The target is an IMD domain-containing protein from a bony vertebrate. Its binding site is a long helical surface, where hydrophobic and aromatic patches lie between clusters of charged side chains.

Target sequence: MCMRHRSIETKLRHFTNALMEGLVTPLQDRIEEWKKTANLLDKDHAKEYKRSRQEIKRKSSDTMKLQKKARKGRGNLRPQLDSAMQDVSDLYLLMGETEKQAVRRALLEERGRYCFFINLLKPVVVSTDLGSAYPNPNP

The starting design is an 89-residue minibinder: QSFVARVFSKSSKNGSGKNRVKPIKQRAKSIKKRSGGDDDVVVLLVKLAEALADIAEEVAEEGDELTALLLSSIASSLAFVADILLSSR

The predicted pose of the binder on its target:
């Protein structure tokens, strides 16, 4: 009984130390890089979004000016107005694609963090003999 | 809430990562009080659980709820094992 308890505690101590060295310390070392990457993704998204909104605002304003000109009735401006309205629609579609790509980049970072975590954990599990060291219950 | 935090997190509820960490830290504090620091394995398990809980909290603040869940789950299991070992003495 006493030797089985000490054998279990010795294996737990080895596992705990292996987790500290193989998982916790590498994660602690990586946290600042993760913060930097998240901040960069946020800044890039904010810049892309602002540029998209500014371009849509400018083109929408130009289209409204053309619409007023068309109502005043000199010449046929319908082809130009139709084209301008299509350009605004295209800018909204482009903004949607830009937003999708920003989301995709963030999801890739999240997956990369998960993969990093699993790759740290796998050698610790293999090296600590957890599967073969399962204690038999002793009533 | 930042753009990246929203992408990382699907939950609309506040404090999901911090809520998971608080019980772990409370259990660790209780175990330290009960152990008196006289058992190397129990002390090591508690220190590891606290370190993982602290990391889980940091990544949860960034909105990384998946990583926070994984770390807090491991921390909770380690604290539970420490509690069992202390209670078996």

All structures and binding effects here come from computation, not measurement. Each mutant is made from, and compared with, the best binder so far, called the template.

The first mutant has aspartate in place of Val41, methionine in place of Leu52 and tyrosine in place of Leu66. Val41 rests on target Glu9, Leu12 and Arg13, Leu52 meets target Val24, and Leu66 grazes target Glu110. It is predicted to bind more weakly, with no reliable pose. A carboxylate beside target Glu9 may be repelled.

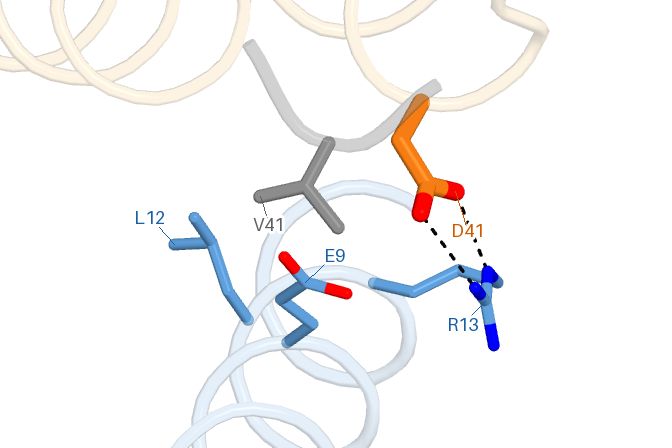
Aspartate (orange) in place of Val41 (gray), with target Glu9, Leu12 and Arg13 (blue). Dashes in these pictures mark polar contacts in a single prediction; the text counts only contacts that most of the models share.

Next come histidine in place of Glu62 and glutamine in place of Arg89. Glu62 lies against target Lys35 and pairs with target Arg113, while Arg89 pairs with target Glu9. The combination is computed to be unfavorable. His62 still meets the lysine, but both salt bridges disappear, a plausible cost.

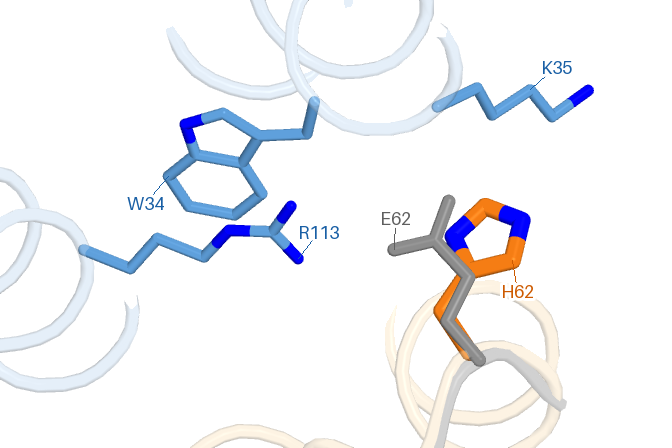
Histidine in place of Glu62, with target Trp34, Lys35 and Arg113.

Threonine in place of Val41 and arginine in place of Glu62 alter both ends of helix 3, by target Leu12 and Arg113 respectively. This mutant is predicted to bind far more weakly. Its placement is uncertain, but arginine would bring positive charge between target Lys35 and Arg113.

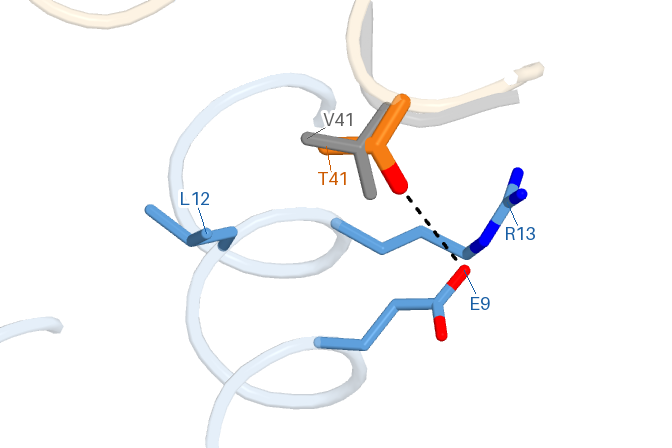
Threonine in place of Val41, with target Glu9, Leu12 and Arg13.

Proline in place of Phe8 comes with isoleucine in place of Ala51. Phe8 covers target Glu109, Glu110 and Arg113, and Ala51 just reaches target Val24 and Gln28. The pair is computed to be strongly unfavorable, and no convincing complex emerges. Proline, lacking an amide hydrogen, may disrupt helix 1.

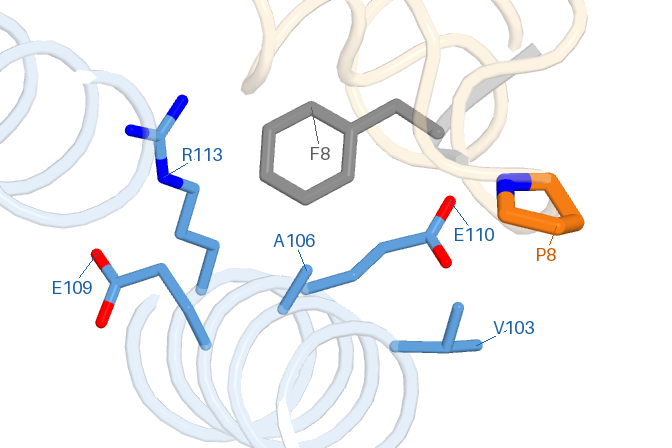
Proline in place of Phe8, overlaid on the template's pose, with target Glu109, Glu110 and Arg113.

Another mutant has valine in place of Ile55, which contacts target Val24 and Gln28, and arginine in place of Glu62, the partner of target Arg113. It is predicted to bind much more weakly, without a settled pose. Charge reversal is again suspect, though neither mutant tests it alone.

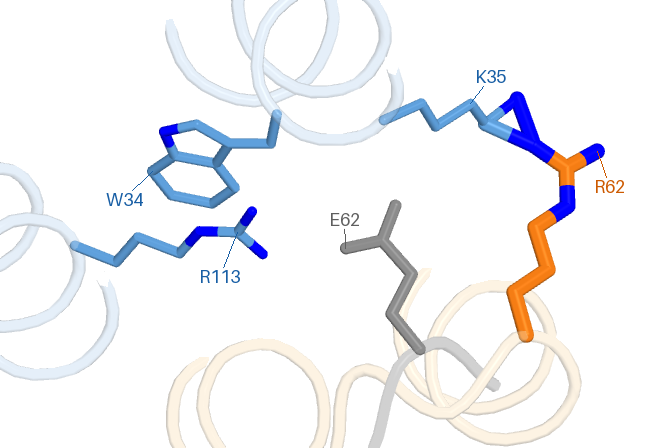
Arginine in place of Glu62, with target Trp34, Lys35 and Arg113.

Serine in place of Leu45, which brushes target Thr16, joins tyrosine in place of Glu62 and asparagine in place of Arg89, the partners of target Arg113 and Glu9. Together they are computed to be unfavorable. Tyr62 leans on target Lys35, and binder Ser11 gains a hydrogen bond to target Glu110, apparently too little to offset the lost salt bridges.

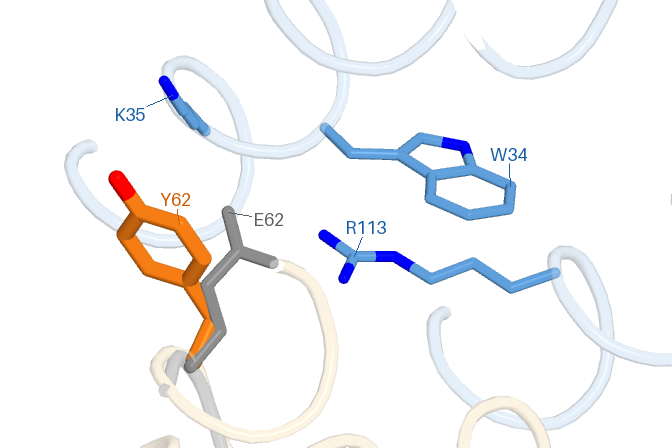
Tyrosine in place of Glu62, with target Trp34, Lys35 and Arg113.

The middle of helix 3 receives methionine in place of Leu48, arginine in place of Ala51 and glutamate in place of Leu52. Leu48 nestles among target Thr16, Leu19, Met20 and Val24, and the other two border that valine. The mutant is predicted to bind far more weakly and cannot be reliably placed. Burying charges against this greasy patch is probably costly.

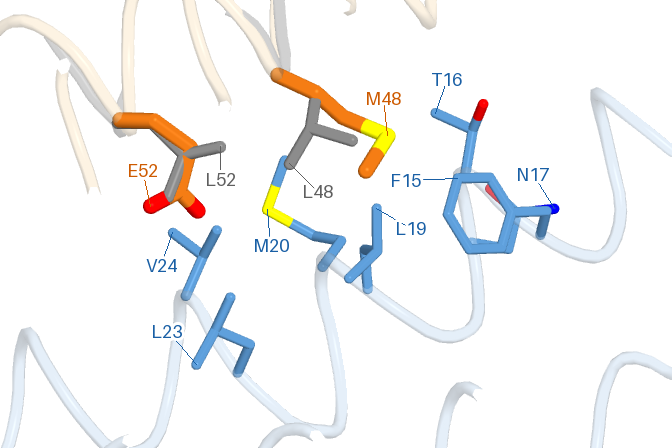
Methionine in place of Leu48 and glutamate in place of Leu52, overlaid on the template's pose, with target Leu19, Met20 and Val24.

Tryptophan in place of Asp40, which skims target Arg13, accompanies histidine in place of Leu70, which sits on target Tyr114 and Phe117. These substitutions are computed to be highly unfavorable, leaving the pose unresolved. Polar histidine may suit the aromatic patch poorly, or tryptophan may crowd its surroundings.

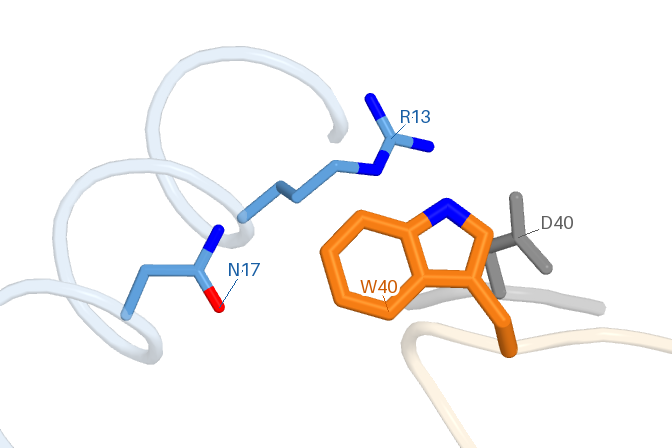
Tryptophan in place of Asp40, overlaid on the template's pose, with target Arg13 and Asn17.

Helix 1 takes methionine in place of Phe3 and glutamate in place of Val7. Phe3 contacts target His45, Ala102 and Val103, and Val7 contacts target Val103, Ala106 and Leu107. This mutant is predicted to bind much more weakly. There is no trustworthy pose, but glutamate would likely shed water against a nonpolar surface with little compensation.

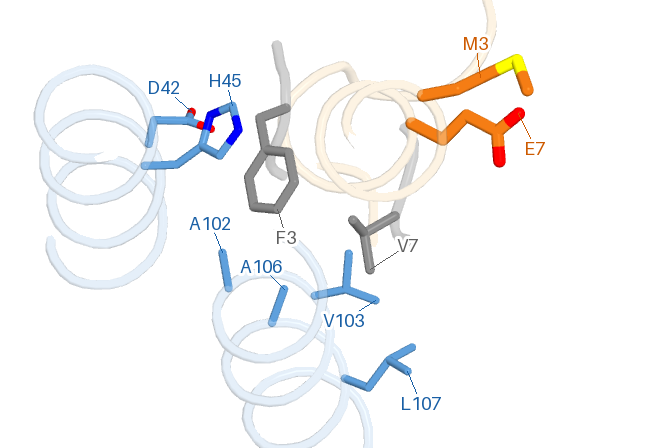
Methionine in place of Phe3 and glutamate in place of Val7, overlaid on the template's pose, with target His45, Val103 and Leu107.

Leucine in place of Val4 is paired with proline in place of Leu66. Val4 lies against target Leu41 and Asp42, while Leu66 hardly reaches target Glu110. The result is computed to be very unfavorable, with no clear binding geometry. Proline could distort helix 4, or leucine could be too large.

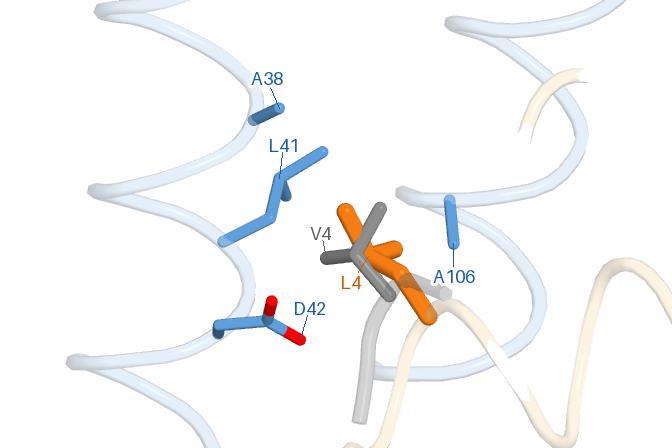
Leucine in place of Val4, with target Ala38, Leu41 and Asp42.

Glutamine in place of Phe3 and histidine in place of Glu62 change the ring on target His45 and Val103 and the acid beside target Arg113. The mutant is predicted to bind more weakly. Its contacts are uncertain, though losing either nonpolar packing or the salt bridge could contribute.

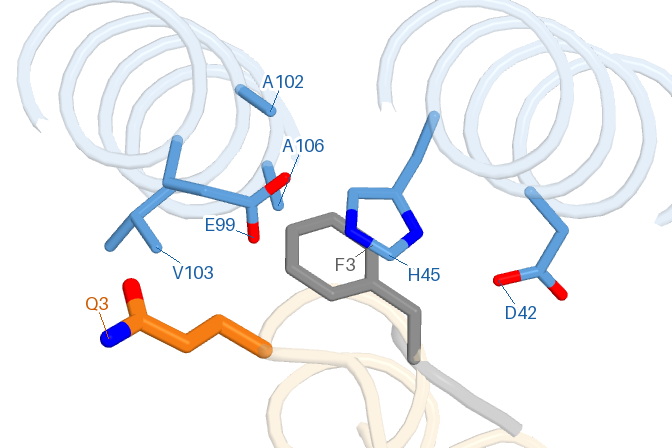
Glutamine in place of Phe3, overlaid on the template's pose, with target His45, Ala102 and Val103.

Serine in place of Glu58 comes with serine in place of Asp64. Glu58 pairs with target Lys35, and Asp64, in a loop, pairs with target Arg113 while lying near target Glu110. This mutant is predicted to bind more tightly and becomes the template. Ser58 only grazes target Ile31, and Ser64 target Arg113. Relief of repulsion from target Glu110 may outweigh the lost salt bridges, though neither substitution is isolated.

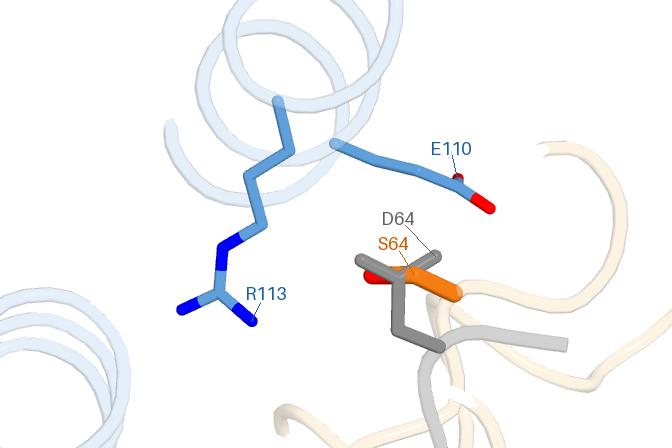
Serine in place of Asp64, with target Glu110 and Arg113.

Onto this template go asparagine in place of Phe8, tyrosine in place of Val59 and isoleucine in place of Leu71. Phe8 spans target Glu109, Glu110 and Arg113, Val59 meets target Trp34, and Leu71 meets target Phe117. The set is computed to be unfavorable. Asn8 keeps only target Glu110, Tyr59 adds target Arg113, and Ile71 retains its partner. Reduced coverage at position 8 or crowding at 59 might be responsible.

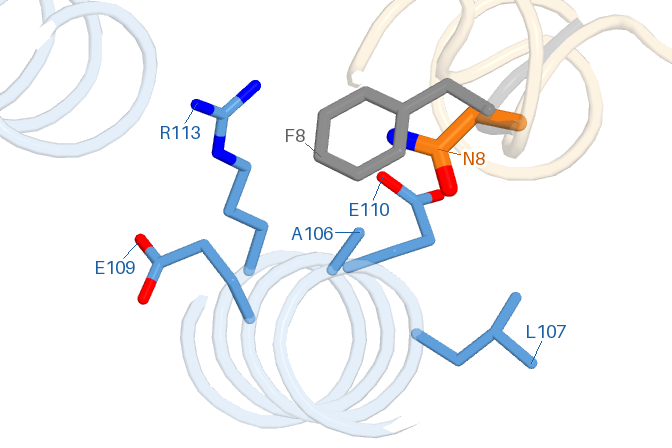
Asparagine in place of Phe8, with target Glu109, Glu110 and Arg113.

Next are leucine in place of Val41 and glutamine in place of Glu62. In this template, Val41 rests on target Arg13, and Glu62 only skirts target Trp34, Lys35, Ala38 and Arg113. The pair is computed to be favorable and is carried forward. Leu41 reaches target Glu9, Leu12 and Arg13. Gln62 settles against target Trp34 and Lys35 and, like binder Ser64, hydrogen-bonds to target Arg113. Leucine's extra reach and an amide able to accept arginine's hydrogen bond may both help.

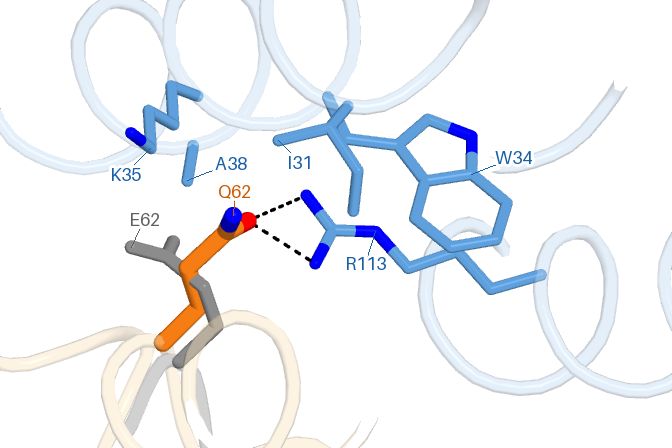
Glutamine in place of Glu62, with target Trp34, Lys35 and Arg113.

Methionine in place of Phe8, lysine in place of Leu44 and phenylalanine in place of Thr67 follow. Phe8 now covers target Ala106, Glu109, Glu110 and Arg113, Leu44 touches target Thr16, and Thr67 touches target Phe117. The mutant is predicted to bind more tightly, and all three substitutions enter the template. Phe67 fits among target Trp34, Arg113, Tyr114 and Phe117, with a backbone hydrogen bond to the tyrosine. Met8 keeps the two glutamates, and Lys44 hydrogen-bonds to target Asn17 despite the like charge of nearby target Arg13. Aromatic packing is an attractive explanation, but the effects cannot be separated.

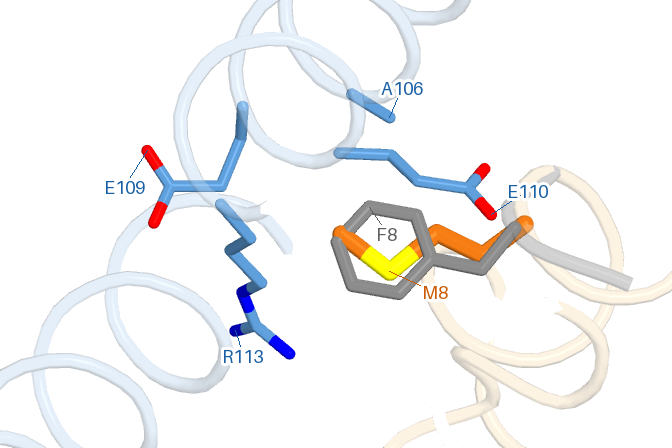
Methionine in place of Phe8, with target Ala106, Glu109, Glu110 and Arg113.

Phenylalanine in place of Leu41, which contacts target Glu9, Leu12 and Arg13, comes with alanine in place of Leu78, which contacts target Leu19. Predicted binding is essentially unchanged, so the template stays. Phe41 adds target Thr16, while Ala78 makes no steady contact and binder Arg89 loses its salt bridge. Gains and losses may cancel.

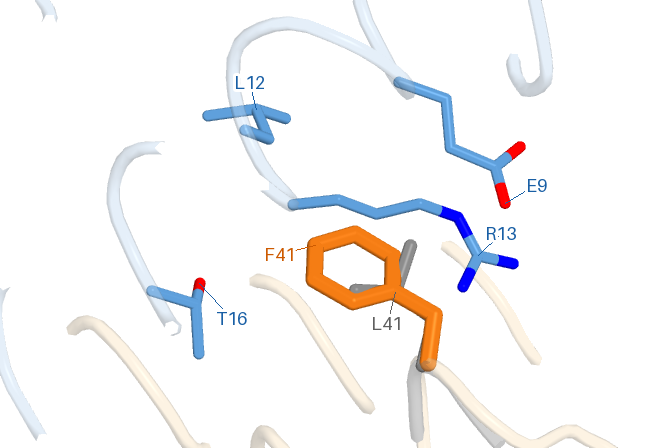
Phenylalanine in place of binder Leu41, with target Glu9, Leu12, Arg13 and Thr16.

The best design overall carries Met8, Leu41, Lys44, Ser58, Gln62, Ser64 and Phe67. It is predicted to bind far more tightly than the starting design, with a confidently modelled interface.

Final sequence: QSFVARVMSKSSKNGSGKNRVKPIKQRAKSIKKRSGGDDDLVVKLVKLAEALADIAESVAEQGSELFALLLSSIASSLAFVADILLSSR

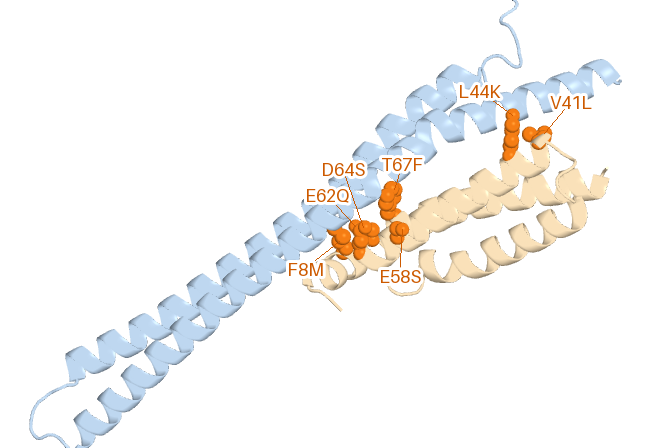
The final complex, with the target pale blue, the binder pale orange and side chains that differ from the start as orange spheres.

The predictions favor a binder with an extended nonpolar face. On helix 1, Phe3, Val4 and Val7 cover the region around target Leu41 and Val103, supported by backbone hydrogen bonds to target Asp42, and position 8 accommodates methionine or phenylalanine. Helix 3 is best served by leucine or phenylalanine at 41 and aliphatic residues at 48, 52, 55 and 59. On helix 4, an aromatic ring at 67 and aliphatic residues at 70, 71 and 74 suit the patch around target Phe117. Near target Lys35, Glu110 and Arg113, neutral polar side chains fare best: serine at 58 and 64, and glutamine at 62.

With the caveat that every mutant combines substitutions, the predictions argue against proline in the contacting helices, charged or polar groups on the hydrophobic patches, and arginine, histidine or tyrosine at binder position 62.